# An antibody Fv against a Caldilineaceae monooxygenase

The starting Fv straddles a helix of its target, an antibiotic biosynthesis monooxygenase from a Caldilineaceae bacterium. The heavy chain makes most of the contacts and reaches over to neighbouring strands, while the light chain rests near the helix's beginning. Nothing here is measured: the structures and all effects on binding come from a model.

Target sequence: MTIMNRRVFHIQPGEMPKALELLNEVGPKINFPGPCRVYHTLTGEFDRIIIEYEFADLAAYEAFWEEWSTTHAAEFMPRWRTVSLPGGSNELFVKDIEL

Starting design: VH: QVQLQQSDAELVKPGASVKISCKASGYTSDELSFHWAKQKPEQGLEWIGYILPYFGLIKYNEKFKGKATLTADKSSSTAYMQLNSLTSEDSAVYFCKRSAVGHWGQGTTLTVSS VL: DIQMTQSPASLSVSVGETVTITCRASENIGNALAWYQQKQGKSPQLLVYAASKLADGVPSRFSGSGSGTQYSLKINSLQSEDFGSYYCQHLGLETHTFGGGTRLEIK

Modelled complex:
Amino acid sequence: MTIMNRRVFHIQPGEMPKALELLNEVGPKINFPGPCRVYHTLTGEFDRIIIEYEFADLAAYEAFWEEWSTTHAAEFMPRWRTVSLPGGSNELFVKDIEL
Amino acid sequence: QVQLQQSDAELVKPGASVKISCKASGYTSDELSFHWAKQKPEQGLEWIGYILPYFGLIKYNEKFKGKATLTADKSSSTAYMQLNSLTSEDSAVYFCKRSAVGHWGQGTTLTVSS
Amino acid sequence: DIQMTQSPASLSVSVGETVTITCRASENIGNALAWYQQKQGKSPQLLVYAASKLADGVPSRFSGSGSGTQYSLKINSLQSEDFGSYYCQHLGLETHTFGGGTRLEIK
Repeated sequence: MTIMNRRVFHIQPGEMPKALELLNEVGPKINFPGPCRVYHTLTGEFDRIIIEYEFADLAAYEAFWEEWSTTHAAEFMPRWRTVSLPGGSNELFVKDIEL
Repeated sequence: QVQLQQSDAELVKPGASVKISCKASGYTSDELSFHWAKQKPEQGLEWIGYILPYFGLIKYNEKFKGKATLTADKSSSTAYMQLNSLTSEDSAVYFCKRSAVGHWGQGTTLTVSS
Repeated sequence: DIQMTQSPASLSVSVGETVTITCRASENIGNALAWYQQKQGKSPQLLVYAASKLADGVPSRFSGSGSGTQYSLKINSLQSEDFGSYYCQHLGLETHTFGGGTRLEIK
């Protein structure tokens, strides 16, 4: 059963180009087990990046985030904190239908 | 170094309840699950349930609904399993695991005898 | 409920032999499968996850394979420390069923 993890990040005003550039730089180095989609706000609440990760199951989800924690987080997170703000959200969804 | 410490062995009477703890240390993320399994002497492993404390998700093996209750304290990185209405069939070693792909704890032996 | 049928139930082999243990799921489990080793009186130790991914620190003589409903754990060139019990486990969203286990004894 496919799980979708949606993470929403708040970006410092004016830092959206740098945030997206960082994701473009780091993303190709990541072993994503399924689709990963990155969006930023067009309307509504300002200065947000939305990342959607798809996983085949809970084990794939947890294996990915453990690998992230041990392999990528130490390098990425200090750089991310230069463009991001506290807050945001982290949610899990079941992907039921693909039309 | 990631580690799991389960609570000590328990000797209890039939009809009682027990609460087994599982404390995780060395993890940098509180978004991962805790899992519980049962093993009677000389027998195989049986899945009880899992909890994702950050998301408030709990799933049980149907066999253990009403027998086991899973809870967690996110601030202490500790999961708990309460077993109710104990009988001799509940005598076993109970294992916890942090994450679906993590390592199991040392086990907690439960002995139910009159 | 998903059933996991593990075979053989027990096996007697010599050091240096190659061993294959199989696990059959009652339905497609999409590689959501782990393998464990359990020594007498100890907790299970993860060998393989996601059907084929070797856990950190596990010797390369262990390998997992399979897809759909059929999965295998292979141990090349068996060592004396490899004796014990082996279990597969399905790790789905709703169910986490274990296989019945395989007791591996050194001849």

Numbering runs sequentially along each chain, without an antibody numbering scheme. Each step is compared with the incumbent, the best design so far.

## CDR-H2 and the strands

Heavy-chain Phe55 lies against target Tyr61, Asn90, Glu91 and Leu92. Does F55K tend to improve or spoil binding? The prediction is that it spoils it, so the starting design stays. Lysine hydrogen-bonds to Tyr61 and Asn90, but covers less of the patch and approaches target Arg7, whose positive charge probably repels it.

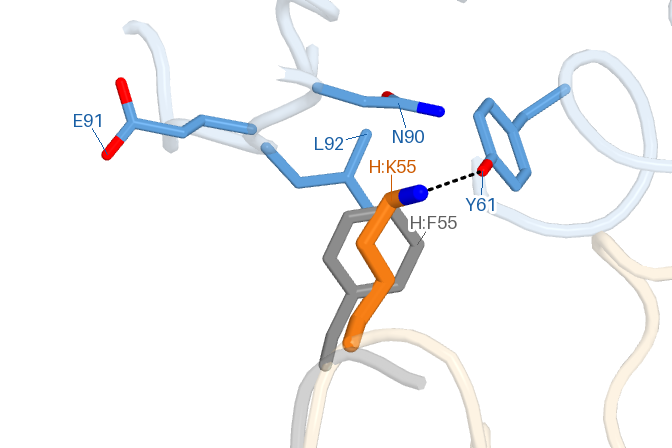
Heavy-chain F55K beside target Tyr61 and Asn90 to Leu92, with the old side chain gray, the new one orange and target residues blue. Throughout, dashed lines are the polar contacts of just the one model drawn; the text counts only contacts that most of the models share.

Now take heavy-chain S33G, Y54I and F55Y with light-chain L93I. Ser33 hydrogen-bonds to target Glu62, Tyr54 and Phe55 meet target Asn90, and Leu93 grazes the target's N-terminus. Is this a better binder? No, the two are predicted to be on par, and the incumbent stays. Tyr55 keeps the ring's packing and adds hydrogen bonds to target Asn5, Tyr61 and Asn90, while Ile93 settles against target Met1 and Ile3. Gly33 loses a side-chain bond and Ile54 loosens, so gains and losses may cancel.

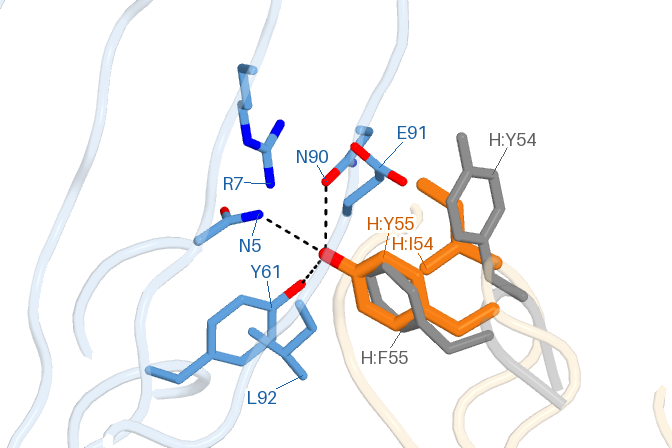
Heavy-chain F55Y and Y54I near target Asn5, Tyr61, Asn90 and Leu92.

Heavy-chain Leu52 rests on target Leu58. What should we expect of L52H? Expect sharply diminished binding; the mutation is dropped. Histidine leaves Leu58 and only brushes target Tyr61 and Glu62. A polar ring seems a poor fit for this largely hydrophobic spot.

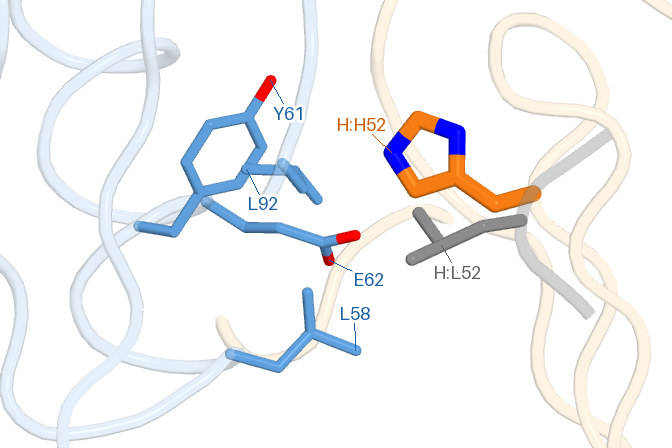
Heavy-chain L52H among target Leu58, Tyr61, Glu62 and Leu92.

## CDR-H1 and the helix

Heavy-chain Glu31 forms a salt bridge with target Arg7 and a hydrogen bond to Asn90. Does E31V help or hurt? It is predicted to help, and this variant becomes the incumbent. Valine gives up both interactions, but lies against target Trp65 and bonds to Tyr61 through its backbone. The salt bridge may not have repaid the cost of stripping water from glutamate beside these aromatic rings.

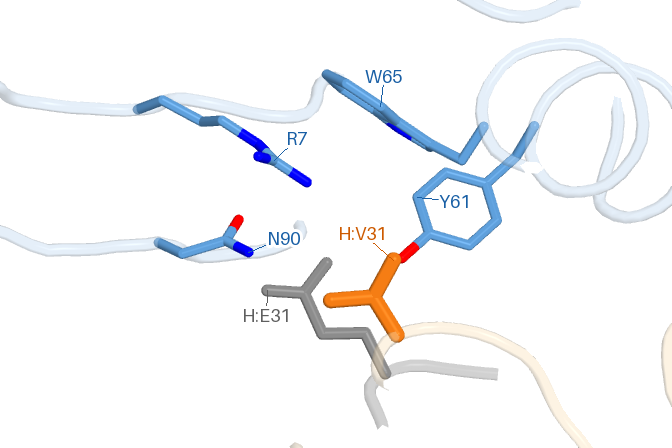
Heavy-chain E31V with target Arg7, Tyr61, Trp65 and Asn90.

Next come heavy-chain S29N and L52F with light-chain H96Y. All three old residues make only glancing contact: Ser29 with target Trp65 and Ser69, Leu52 now with Glu62 and Leu92, and His96 with Leu58. Is this version the better binder? Yes, by prediction, and all three carry forward. Asn29 hydrogen-bonds to Ser69 and the Trp65 backbone, Phe52 spans Leu58, Tyr61 and Glu62, and Tyr96 stays marginal. The heavy-chain pair offers the likelier explanation, though no mutation is tested alone.

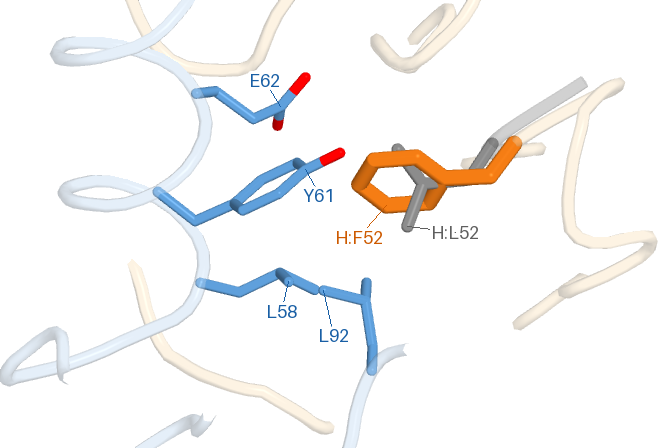
Heavy-chain L52F beside target Leu58, Tyr61, Glu62 and Leu92.

Consider heavy-chain V31Y, L32D and Y50L with light-chain Y96V. Val31 bonds to target Tyr61, Leu32 lies across Glu62 and Glu66, and both tyrosines skim Leu58. What is the expected effect? Much weaker binding, so none is kept. Asp32 sets a negative charge beside two glutamates, a plausible source of repulsion. Tyr31 meets target Asn90 instead of Tyr61, Leu50 and Val96 lose touch, and heavy-chain Asn29 loses its hydrogen bonds.

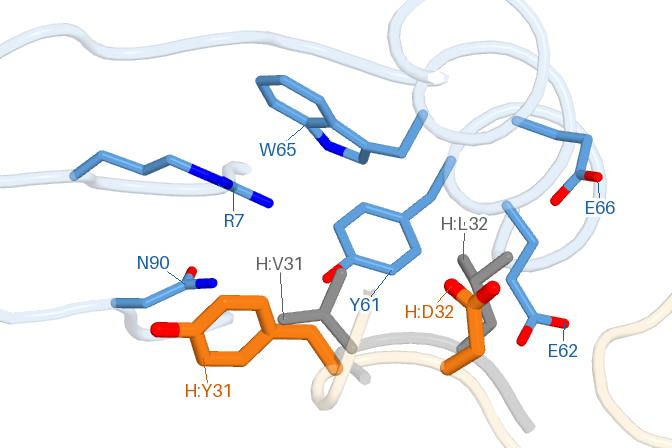
Heavy-chain V31Y and L32D near target Tyr61, Glu62, Trp65, Glu66 and Asn90.

## The CDR3 loops and their neighbours

Suppose we combine heavy-chain L32R and A100L with light-chain L93I. Leu32 covers the same glutamates, Ala100 touches target Ala59 and bonds to Glu62, and Leu93 contacts target Met1 and Leu58. Does binding improve or suffer? It is predicted to suffer badly, and the incumbent stands. The variant finds no reliable placement, so contacts cannot explain the result. Crowding at position 100 is one possibility.

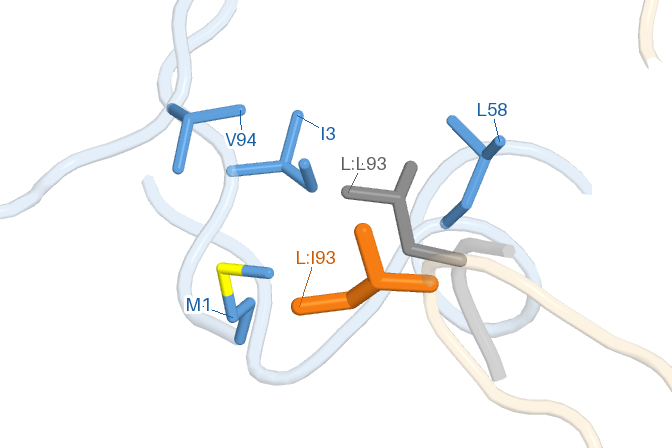
Light-chain L93I near target Met1, Ile3, Leu58 and Val94, with the variant overlaid on the earlier design's pose.

What about heavy-chain S33A with light-chain G92S, L93G and E94L? Ser33 bonds to target Glu62, Gly92 grazes Leu58, Leu93 meets Met1 and Leu58, and Glu94 has no lasting contact. Is this a better binder? The model says yes, and all four join the incumbent. Leu94 takes over Met1 as Gly93 recedes, and Ser92 stays clear of the target. Ala33 keeps the backbone bond to Glu62, which gains heavy-chain His35 as a partner. Either rearrangement could contribute.

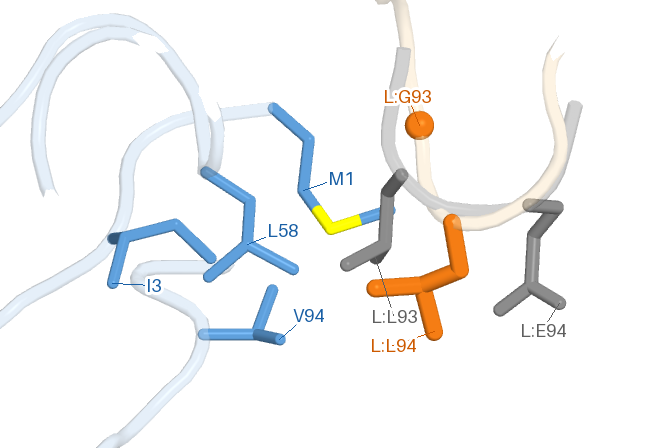
Light-chain L93G and E94L beside target Met1, Ile3, Leu58 and Val94.

In the heavy chain, Leu32 and Ala33 engage target Glu62, Tyr54 touches Asn90, and Ser99 bonds to Glu66. What should L32Y, A33N, Y54F and S99L do together? They are expected to diminish binding greatly and are set aside. Phe54 holds its contact, Leu99 covers both glutamates, and heavy-chain Arg98 gains a salt bridge to Glu66. But Tyr32 disengages, Asn33 trades its backbone bond for a side-chain one, and Asn29 and Val31 each lose a hydrogen bond. Bulkier residues probably unseat CDR-H1.

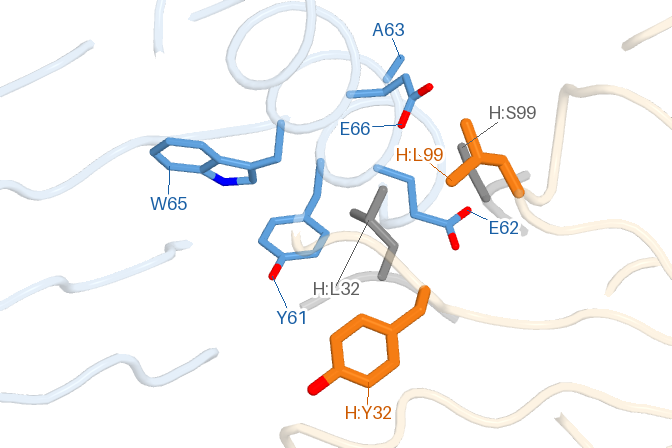
Heavy-chain S99L and L32Y along target Tyr61, Glu62, Trp65 and Glu66.

Try heavy-chain L32H, F55V and A100K with light-chain L91Y. Leu32 covers the target's glutamates, Phe55 its Tyr61 and strand, and Ala100 and Leu91 flank its Ala59. Will that improve or spoil binding? It is predicted to spoil it severely, and nothing carries forward. No dependable complex emerges, and with so many contact residues replaced, we cannot single out a cause.

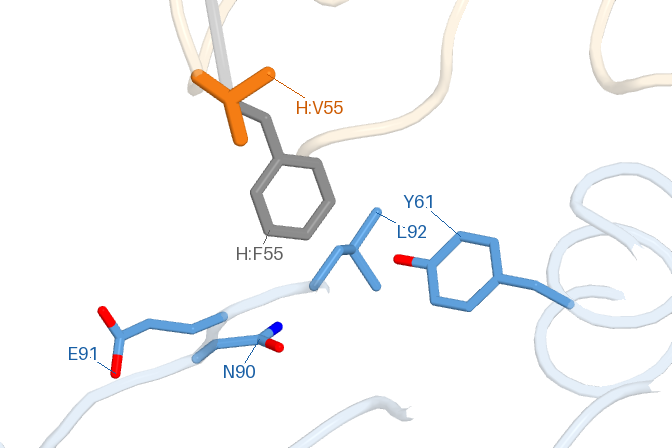
Heavy-chain F55V near target Tyr61 and Asn90 to Leu92, with the variant overlaid on the earlier design's pose.

Heavy-chain Val101 sits on target Ala63, Gly102 grazes Glu66, and light-chain Leu94 holds Met1. Do heavy-chain V101I and G102L with light-chain L94P make a better binder? No, a far poorer one in the model, so the incumbent remains. Leu102 reaches Glu66, whose hydrogen bond passes from heavy-chain Ser99 to His103. Ile101 slips from Ala63 and Pro94 releases Met1, and those nonpolar losses may outweigh the gain.

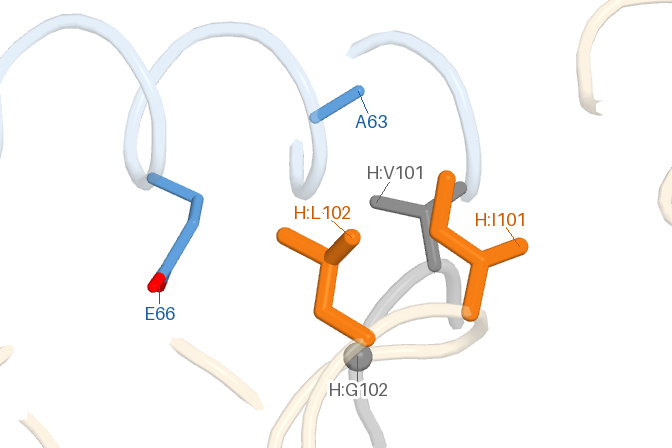
Heavy-chain V101I and G102L beside target Ala63 and Glu66.

## Around Leu58 and Tyr61

Heavy-chain Phe52 spans target Leu58, Tyr61 and Glu62, while light-chain Gly93 and Leu94 border Met1. What do we expect from heavy-chain F52L with light-chain G93L and L94E, all starting residues? Greatly diminished binding, and they are not adopted. Leu93 packs well around the target's N-terminus as Glu94 withdraws, but Leu52 only skims Leu58, and heavy-chain Phe55 loses Tyr61. The ring at 52 may support its neighbour as well as itself.

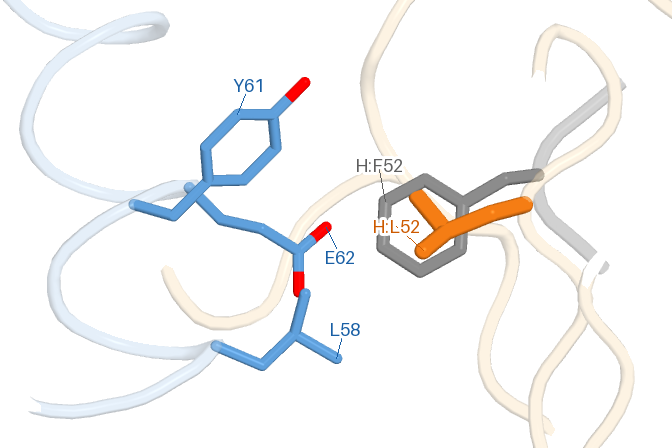
Heavy-chain F52L with target Leu58, Tyr61 and Glu62.

Now pair heavy-chain V31L, F52L and Y54F with light-chain G93F. The old residues meet target Tyr61, the Leu58 patch, Asn90 and, faintly, Met1, respectively. Is binding helped or harmed? The prediction is considerable harm, leaving the incumbent in place. Leu31 and Phe54 preserve their contacts and Phe93 gains Met1, but Leu52 hardly reaches the helix. That makes position 52 the main suspect, without isolating it.

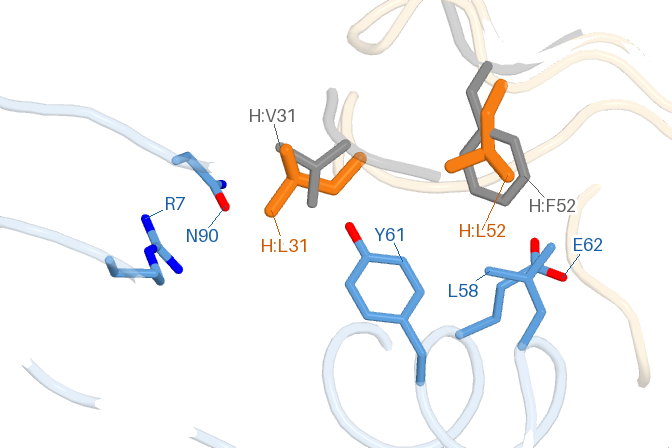
Heavy-chain V31L and F52L near target Arg7, Leu58, Tyr61, Glu62 and Asn90.

## Across the heavy-chain loops

Heavy-chain Thr28 has no stable contact, Phe55 covers target Tyr61 and the strand, and Gly102 skims Glu66. Is the T28E, F55Y and G102P version a better binder? No, it is predicted to be much poorer and is discarded. Glu28 stays free, Tyr55 bonds to Tyr61 and Asn90 but leaves Glu91, and Pro102 meets Glu66 while heavy-chain Val101 loses target Ala63. Since Tyr55 was tolerated earlier, proline reshaping CDR-H3 is a reasonable guess.

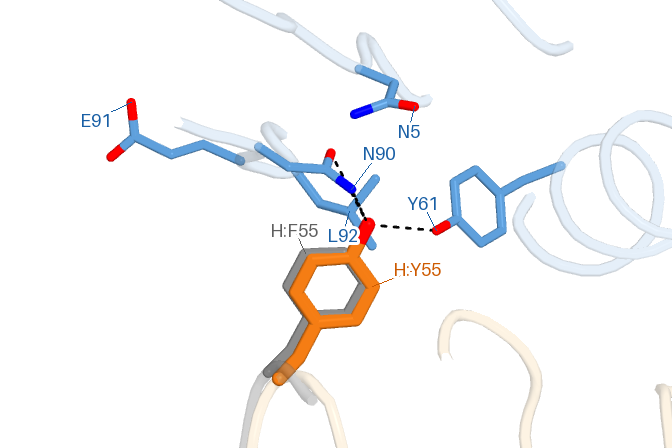
Heavy-chain F55Y beside target Asn5, Tyr61 and Asn90 to Leu92.

Heavy-chain Ser99 bonds to target Glu66, Val101 touches Ala63, and light-chain Leu91 touches Ala59. What is the expected effect of heavy-chain S99Y and V101Q with light-chain L91P? A large loss of binding, so the incumbent holds. Tyr99 spreads over Ala59, Glu62 and Ala63, and Gln101 bonds to target Glu66 and Thr70. Yet heavy-chain Ala100 loses its hold and Pro91 loosens. The new contacts apparently displace more useful ones.

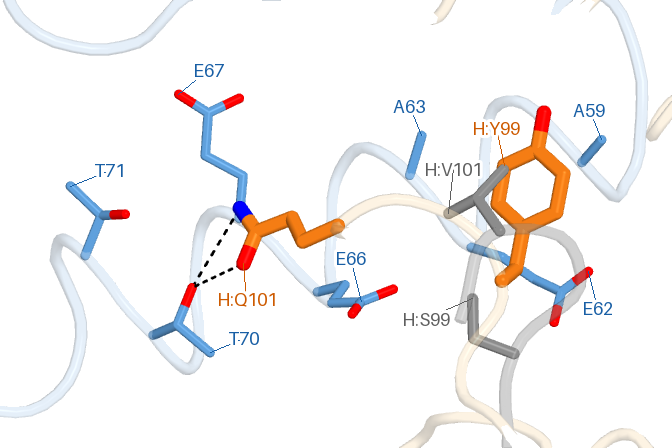
Heavy-chain S99Y and V101Q along target Ala59, Glu62, Ala63, Glu66 and Thr70.

Heavy-chain Val31, Ala33 and Phe52 engage the target helix at Tyr61 and Glu62, and light-chain Leu94 meets Met1. Do heavy-chain V31E, A33S and F52L with light-chain L94E improve or spoil binding? They are predicted to spoil it markedly, and none is retained. The Arg7 salt bridge and serine's bond to Glu62 return, but heavy-chain His35 loses Glu62, Leu52 holds only Leu58, and Glu94 drifts from Met1. The restored polar contacts seem not to repay these losses.

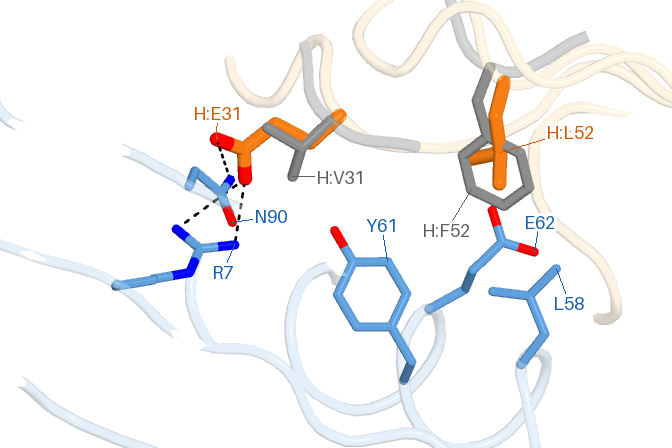
Heavy-chain F52L and V31E with target Arg7, Leu58, Tyr61, Glu62 and Asn90.

## What the target asks of a binder

The best design carries heavy-chain S29N, E31V, S33A and L52F with light-chain G92S, L93G, E94L and H96Y. Its interface is modelled with confidence, and it is predicted to bind far better than the start.

Final design: VH: QVQLQQSDAELVKPGASVKISCKASGYTNDVLAFHWAKQKPEQGLEWIGYIFPYFGLIKYNEKFKGKATLTADKSSSTAYMQLNSLTSEDSAVYFCKRSAVGHWGQGTTLTVSS VL: DIQMTQSPASLSVSVGETVTITCRASENIGNALAWYQQKQGKSPQLLVYAASKLADGVPSRFSGSGSGTQYSLKINSLQSEDFGSYYCQHLSGLTYTFGGGTRLEIK

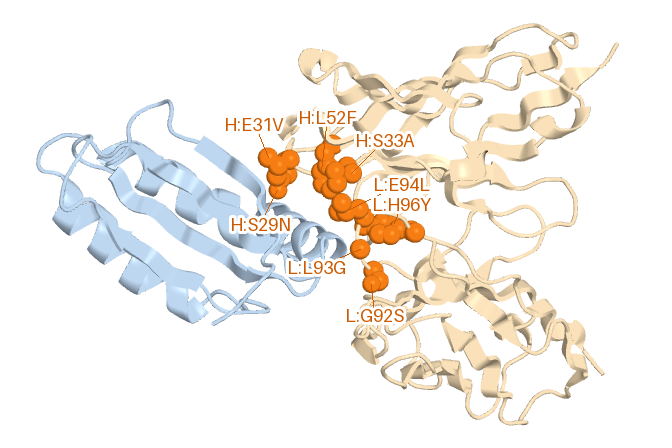
The whole final complex, with the target pale blue, the binder pale orange and side chains that differ from the start as orange spheres.

The predictions favor nonpolar cover around target Leu58 and Tyr61, with phenylalanine at heavy-chain 52, an aromatic ring at 55 reaching the strand, and valine over glutamate at 31. They favor neutral hydrogen-bond donors along the helix: heavy-chain Asn29 for Trp65 and Ser69, His35 and the backbones of 33 and 100 for Glu62, and Ser99 for Glu66. Compact nonpolar residues at heavy-chain 100 and 101 suit target Ala59 and Ala63, and leucines at light-chain 91 and 94 suit Ala59 and Met1.

The clearest things to avoid are histidine at heavy-chain 52 and lysine at 55, near target Arg7. The predictions also discourage replacing heavy-chain Leu32 or enlarging residues 99 to 102, although that evidence comes only from combined mutations.